# Fitting a nanobody to a DUF4440 protein

A protein surface that mixes nonpolar side chains with exposed backbone poses a double problem: a binder must cover the greasy groups without leaving the polar ones buried and unpaired. The target here, a DUF4440 domain-containing protein from Burkholderiales, presents such a surface across its strands and loops. All structures and binding effects below are model predictions, and experiments might show something different.

Target sequence: MPRPLNEQQAIHALYSRMHRAMVASDTRTLASMLTDDFCLVHMTGYDQPRSEWLAHIESGQMRYHNSVEEDVVVKVDGNKATLRGRNRVNADIWGARGIWPLQLDIDLTLHDGQWLMSGARASTY

Starting nanobody: QVQLVETGGGLVQPGGSLRLSCTASGFTFSKRWMTWYRQAPGKQRELVAVISNDGGFTNYTDSVRGRFTISRDNTKNMVYLQMNSLKPEDTAVYYCNVWMTNSWGQGTQVTVSS

Predicted complex (target, then binder):
Amino acid sequence: MPRPLNEQQAIHALYSRMHRAMVASDTRTLASMLTDDFCLVHMTGYDQPRSEWLAHIESGQMRYHNSVEEDVVVKVDGNKATLRGRNRVNADIWGARGIWPLQLDIDLTLHDGQWLMSGARASTY
Amino acid sequence: QVQLVETGGGLVQPGGSLRLSCTASGFTFSKRWMTWYRQAPGKQRELVAVISNDGGFTNYTDSVRGRFTISRDNTKNMVYLQMNSLKPEDTAVYYCNVWMTNSWGQGTQVTVSS
Repeated sequence: MPRPLNEQQAIHALYSRMHRAMVASDTRTLASMLTDDFCLVHMTGYDQPRSEWLAHIESGQMRYHNSVEEDVVVKVDGNKATLRGRNRVNADIWGARGIWPLQLDIDLTLHDGQWLMSGARASTY
Repeated sequence: QVQLVETGGGLVQPGGSLRLSCTASGFTFSKRWMTWYRQAPGKQRELVAVISNDGGFTNYTDSVRGRFTISRDNTKNMVYLQMNSLKPEDTAVYYCNVWMTNSWGQGTQVTVSS
């Protein structure tokens, strides 16, 4: 199986797959990208645990209709990395419908040759 | 535990105004985004307005944009909904909510009729 040419490309591809899984409500694929202790810190001040975020996607309380990538910056330092992603996301978040200029600041760690997201912080840009 | 108490509902004629208030306790109010939802008879609960923790971001469902204003007072742990130019279609029970949670109060009834 071919590997990405460099770690930045691999992490960017993971971020793109994450957004596609969000749009598809594919929580199985999303779960495979996250560490067990992953937490999504919302701009609302709410630290959403992994299991709750996935449950809200499954229930439709967090529904992502489409996502358009605008900018991604990746920094790799050994077995750790950070990603800042900026997408325009058409979503229904607990009934707040619209296009959200979503910035995610994502921490990643390398586990047995696989990059996993260990945490994310959401904001607008 | 989170407690939310809505007040200010009532009967009003079309074109009238009401101001809803929500008293919040049991959480760090100034760190949380707040919302107003409404539920008309036989309909699903729908979001009306959202306000960020510091009040710098607000958004509204299209049917109320320009008529309703959400605001907050972090010193009093209060969130408000100023409703102007009220229409019969605004008749509903109104709920405040800590956004992205299942924390609900009993709501306050707003009835708009001649």

Residues are numbered sequentially along each chain, not by an antibody scheme. Every mutation is in the binder.

Initially, the binder's CDR1 loop sets Arg32 against target Tyr46, and Trp33 against target Met43 and Thr44. Framework residues Tyr37 and Leu47 meet the target's Trp94 to Ala96 stretch, and CDR2 rests Phe57 on target Trp100. In CDR3, Trp99, Met100 and Asn102 gather around target Trp94.

## 1. Arg32

The binder is altered by glycine in place of Arg32, and its predicted grip loosens. Arginine lies against target Tyr46, whereas the mutant has no reliable placement. Glycine removes the side chain and frees the backbone, and either may unsettle CDR1.

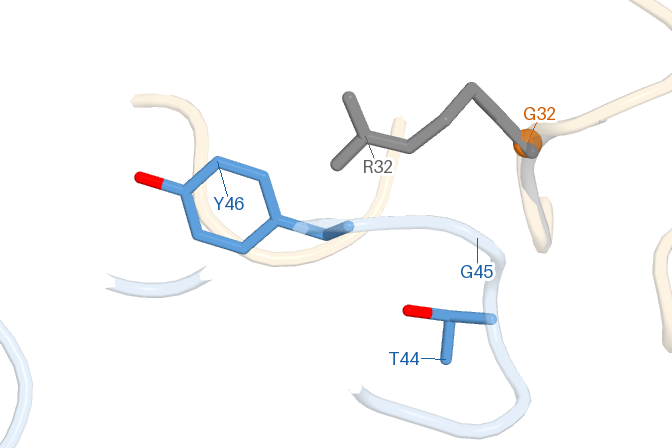
Glycine (orange) in place of Arg32 (gray), overlaid on the earlier pose, with target Thr44, Gly45 and Tyr46 in blue. Here and below, any dashes link polar atoms that lie close in one sampled model; the description keeps to bonds found in a majority of the models.

## 2. Asn59 and Trp99

With tryptophan in place of Asn59 and phenylalanine in place of Trp99, binding is expected to improve. In CDR2, Asn59 only grazes target Arg97, while Trp59 hydrogen-bonds to its backbone and covers target Ala96. The smaller Phe99 keeps target Thr44, Ile93 and Trp94 but gives up Ala96 and Trp100. Either mutation could account for the gain, and both are carried forward.

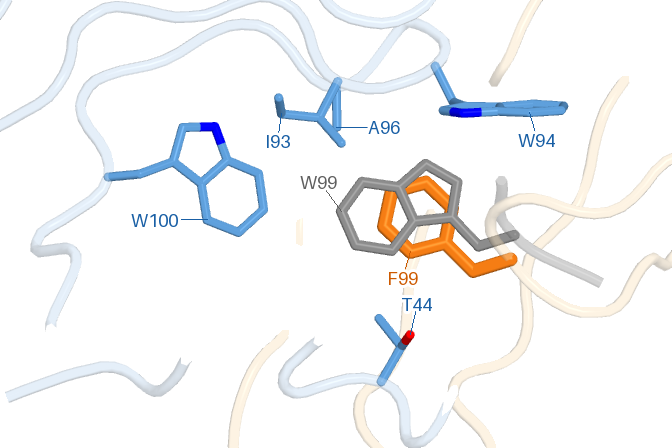
Phenylalanine in place of Trp99, with target Thr44, Ile93, Trp94, Ala96 and Trp100.

## 3. Phe99 and Thr101

Tryptophan in place of Phe99, with leucine in place of Thr101, hinders predicted binding. Phe99 sits against target Thr44, Ile93 and Trp94, and Thr101 brushes Trp94, but the mutant's contacts are uncertain. Extra bulk at either position may be responsible.

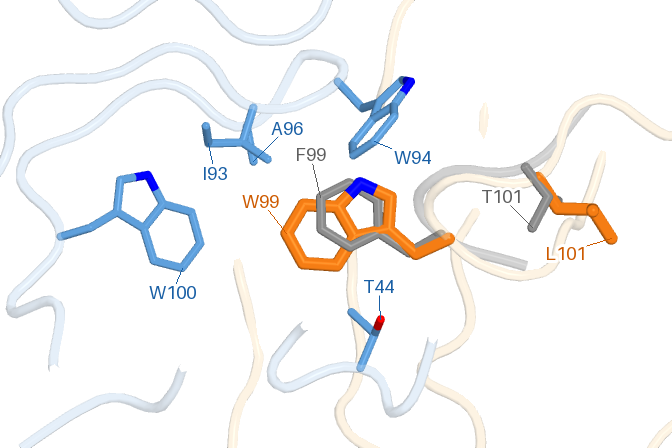
Tryptophan and leucine in place of Phe99 and Thr101, near target Thr44, Ile93 and Trp94.

## 4. Trp33

Versus the best design so far, the mutant with lysine in place of Trp33 is predicted to bind far more weakly. The indole covers target Met43, Thr44 and Trp100, and no dependable complex emerges without it. A flexible, charged chain probably cannot replace that broad face.

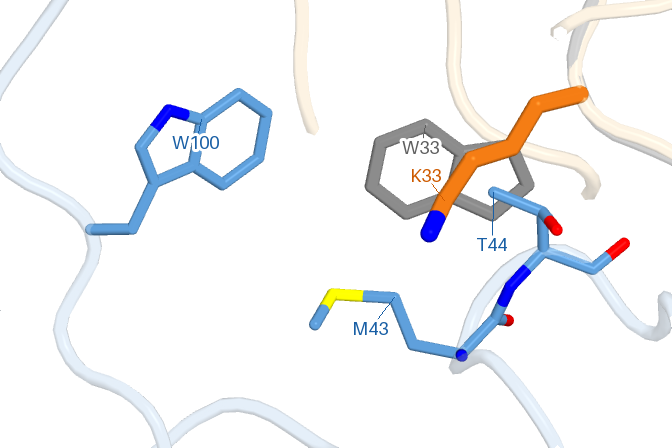
Lysine in place of Trp33, overlaid on the earlier pose, with target Met43, Thr44 and Trp100.

## 5. Phe99 and Thr101

With asparagine in place of Phe99 and serine in place of Thr101, modelled binding deteriorates sharply. The mutant's position on the target is unresolved. A small amide seems poor cover for target Ile93 and Trp94, although this pair alone cannot assign the blame.

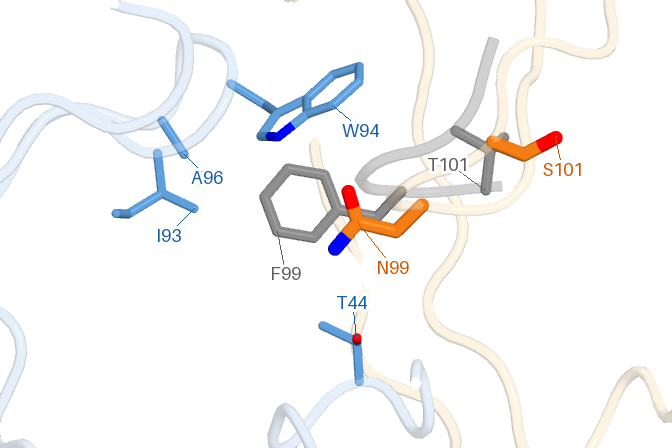
Asparagine and serine in place of Phe99 and Thr101, overlaid on the earlier pose near target Ile93 and Trp94.

## 6. Phe99

The binder receives valine in place of Phe99, and its predicted grip loosens greatly. No clear binding arrangement remains. Valine is nonpolar, but probably too short to span target Thr44, Ile93 and Trp94 as the ring does.

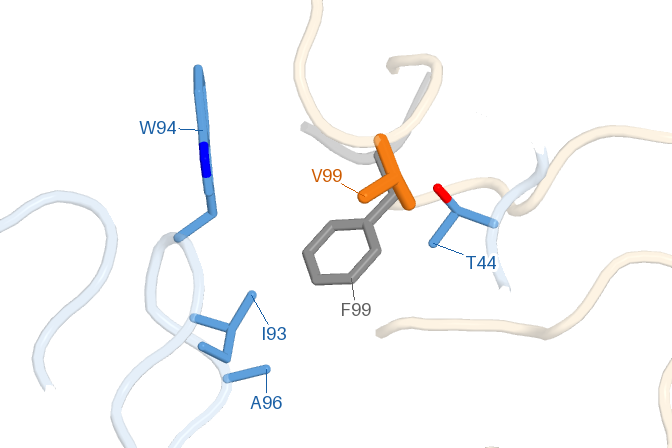
Valine in place of Phe99, overlaid on the earlier pose, with target Thr44, Ile93 and Trp94.

## 7. Phe57

If glutamate is put in place of Phe57, binding is expected to be severely compromised. Phe57 leans on target Trp100, while the mutant cannot be placed with confidence. The cost may come from removing a ring or from bringing a negative charge beside that indole.

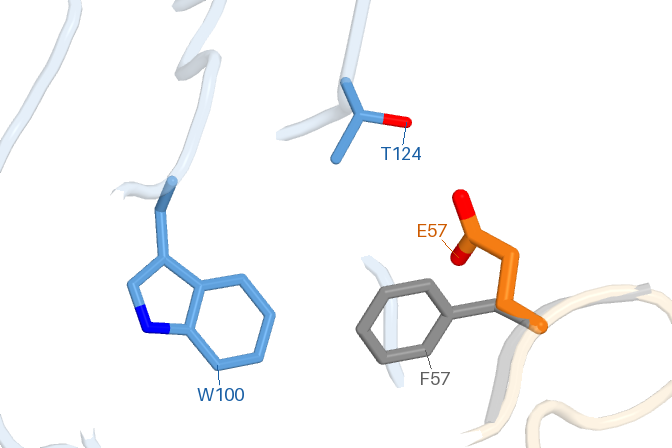
Glutamate in place of Phe57, overlaid on the earlier pose, with target Trp100 and Thr124.

## 8. Met100 and Asn102

Isoleucine in place of Met100, with phenylalanine in place of Asn102, greatly hinders predicted binding. Binder Met100 nestles among target His42, Met62, Ile93 and Trp94, while Asn102 skims target Gln61 and Trp94. The new contacts are uncertain, and either branching at 100 or bulk at 102 could spoil the fit.

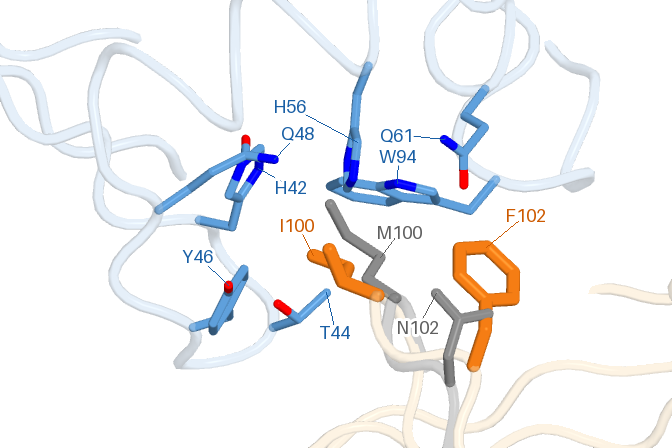
Isoleucine and phenylalanine in place of Met100 and Asn102, near target His42, Gln61 and Trp94.

## 9. Phe99 and Thr101

Versus the best design so far, the mutant with methionine in place of Phe99 and asparagine in place of Thr101 is predicted to be the weaker binder. Both original residues border target Trp94. With no trustworthy arrangement for the mutant, contacts cannot show which change matters.

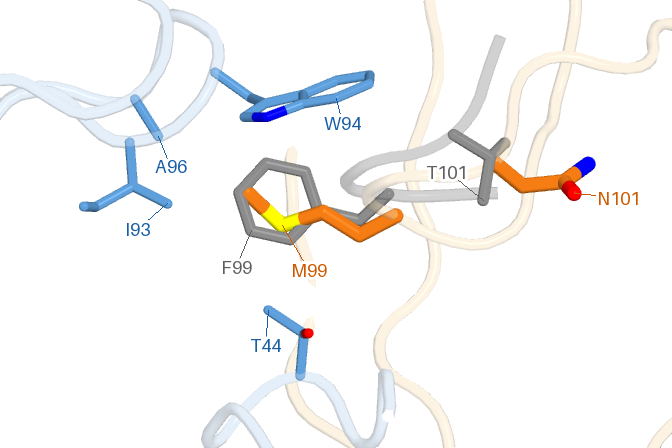
Methionine and asparagine in place of Phe99 and Thr101, near target Thr44, Ile93 and Trp94.

## 10. Phe99

With methionine alone in place of Phe99, modelled binding deteriorates. Met99 keeps target Thr44 but loses Ile93 and Trp94. Binder Arg32 gains target Gly45 and binder Met100 gains target Tyr46, apparently without making up for the missing ring.

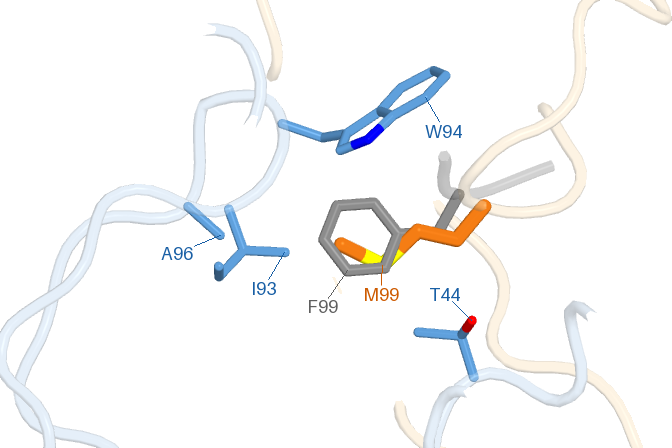
Methionine in place of Phe99, with target Thr44, Ile93 and Trp94.

## 11. Phe99

The binder is altered by isoleucine in place of Phe99, and its predicted grip becomes much looser. It finds no convincing seat on the target. Like valine, isoleucine branches beside the backbone, a shape that may fit poorly against target Ile93 and Trp94.

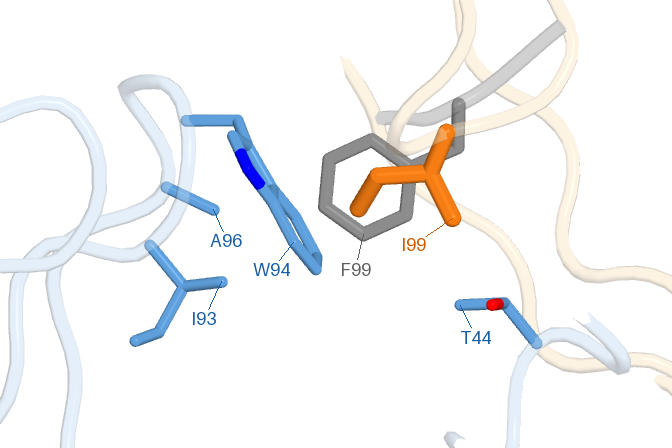
Isoleucine in place of Phe99, with target Thr44, Ile93 and Trp94.

## 12. Arg32 and Met100

With glutamate in place of Arg32 and isoleucine in place of Met100, binding is expected to suffer badly. In the best design so far, Arg32 hydrogen-bonds to the backbone of target Thr44, and glutamate cannot act as a donor. The mutant's geometry is uncertain. Both mutants carrying Ile100 fare very poorly, but neither isolates it.

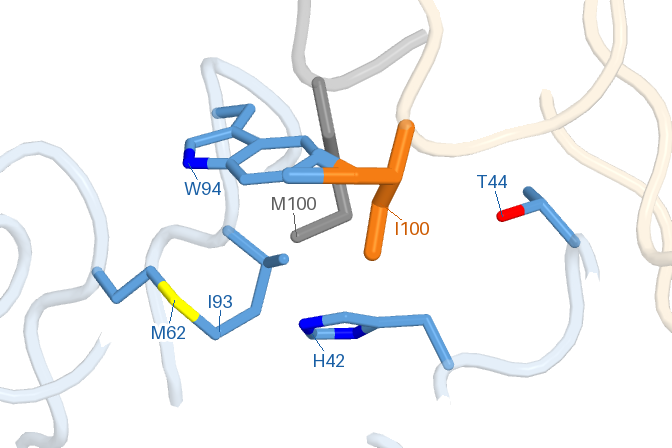
Isoleucine in place of Met100, with target His42, Met62, Ile93 and Trp94.

## 13. Met100

Valine in place of Met100 strongly hinders predicted binding. This mutation alone leaves the complex ill-defined. Valine probably lacks the reach that lets methionine lie among target His42, Met62, Ile93 and Trp94.

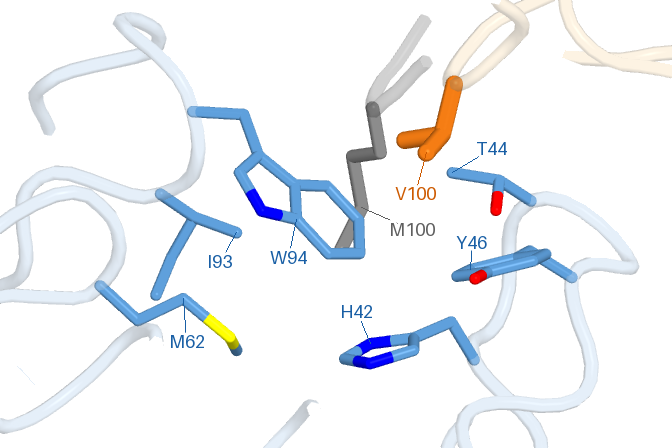
Valine in place of Met100, with target His42, Met62, Ile93 and Trp94.

## 14. Met100

Versus the best design so far, the mutant with serine in place of Met100 is predicted to be far weaker. Its placement is again unreliable. Polar serine and nonpolar valine are both short, which suggests that the target's hollow needs filling.

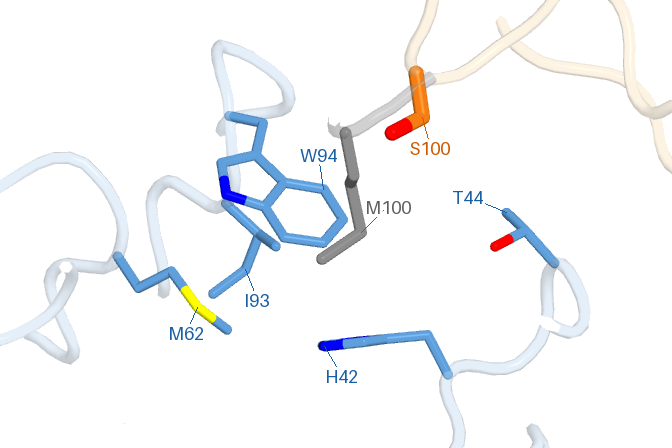
Serine in place of Met100, with target His42, Met62, Ile93 and Trp94.

## 15. Phe99

With glutamate in place of Phe99, computed binding falls steeply. No well-defined interface results. Burying a carboxylate where the ring meets target Ile93 and Trp94 would probably strip away its water with little in return.

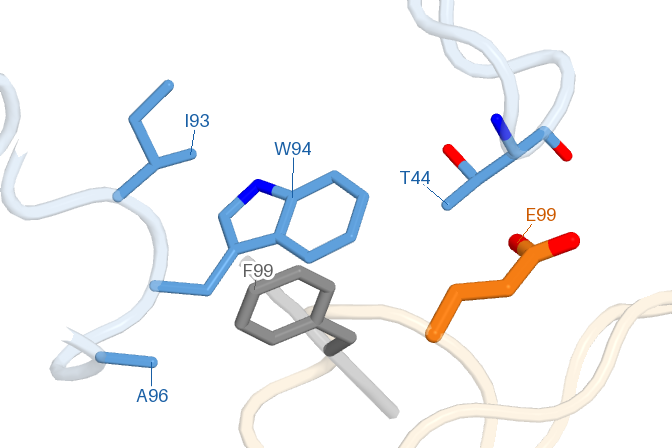
Glutamate in place of Phe99, with target Thr44, Ile93 and Trp94.

## 16. Thr101

The binder receives serine in place of Thr101, and its predicted grip stays about as it was. Either residue only brushes target Trp94. New contacts from binder Arg32 to target Gly45 and from binder Met100 to target Tyr46 bring no evident benefit, and Thr101 is retained. This tolerance points to asparagine as the main liability in mutant 5.

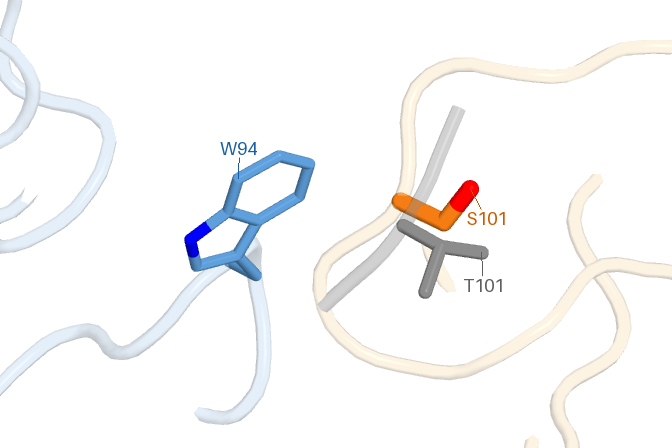
Serine in place of Thr101, with target Trp94.

## 17. Phe99

If leucine is put in place of Phe99, binding is expected to be heavily compromised. The mutant has no settled orientation. Leucine is sizeable and greasy, so the result suggests that target Thr44, Ile93 and Trp94 prefer a flat aromatic partner.

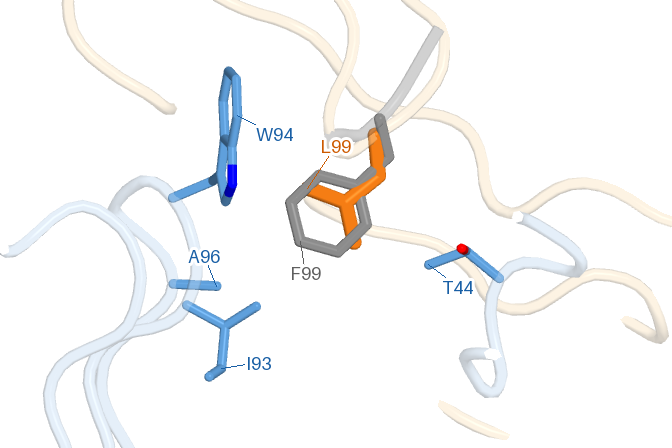
Leucine in place of Phe99, with target Thr44, Ile93 and Trp94.

## 18. Phe57

Histidine in place of Phe57 is roughly neutral for predicted binding, and Phe57 stays. His57 makes no persistent target contact, so packing against target Trp100 seems dispensable. The loss with glutamate therefore more likely reflects its charge.

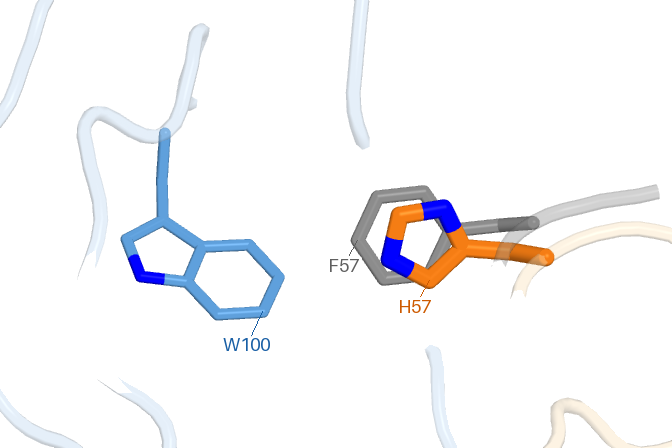
Histidine in place of Phe57, with target Trp100.

## 19. Arg32

Versus the best design so far, the mutant with tyrosine in place of Arg32 is predicted to be much the stronger binder, and it is kept. The hydrogen bond to the backbone of target Thr44 gives way to packing against target Gly45, where the lack of a side chain may let a ring lie close. Binder Met100 also gains target Tyr46, though that contact appears without improvement in mutants 10 and 16.

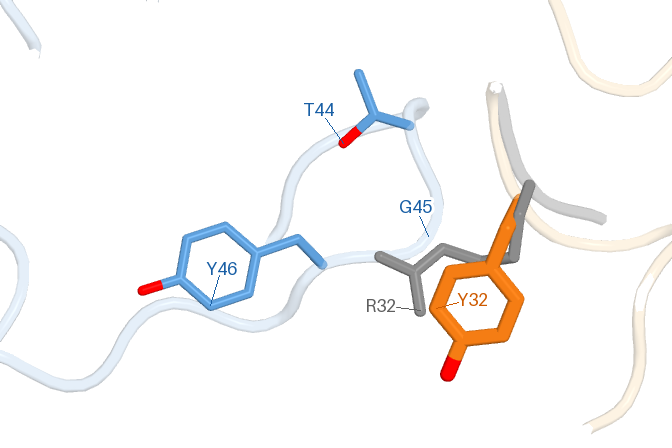
Tyrosine in place of Arg32, with target Thr44, Gly45 and Tyr46.

## What this target wants

The best design overall carries tyrosine in place of Arg32, tryptophan in place of Asn59 and phenylalanine in place of Trp99. It is predicted to bind far better than the start, with moderate confidence in the modelled interface.

Final sequence: QVQLVETGGGLVQPGGSLRLSCTASGFTFSKYWMTWYRQAPGKQRELVAVISNDGGFTWYTDSVRGRFTISRDNTKNMVYLQMNSLKPEDTAVYYCNVFMTNSWGQGTQVTVSS

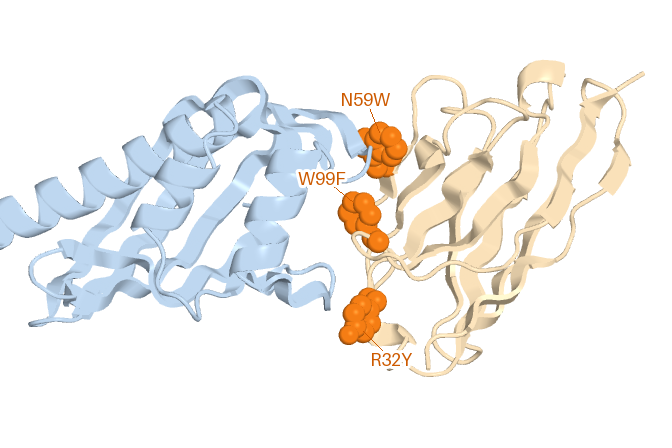
The final complex, with the target pale blue, the binder pale orange and the changed side chains as orange spheres.

The predictions favor nonpolar side chains of particular shapes at the center of the interface. Binder position 99 does best with phenylalanine against target Thr44, Ile93 and Trp94. Position 100 favors long, unbranched methionine reaching target His42 and Met62, and position 33 favors tryptophan over target Met43 and Thr44.

Around this center, the favored design pairs aromatic residues with exposed backbone. Binder Tyr32 lies on target Gly45, while binder Trp33, Tyr37 and Trp59 hydrogen-bond to the backbones of target Met43, Trp94 and Arg97, respectively. Binder Leu47 and Trp59 cover target Gly95 and Ala96. Trp59 is never tested alone, however, and Tyr37 and Leu47 are never varied.

The predictions tolerate histidine at binder position 57 and serine at 101. They disfavor glycine at 32, lysine at 33, glutamate at 57, short side chains at 100 and every nonaromatic replacement tried at 99.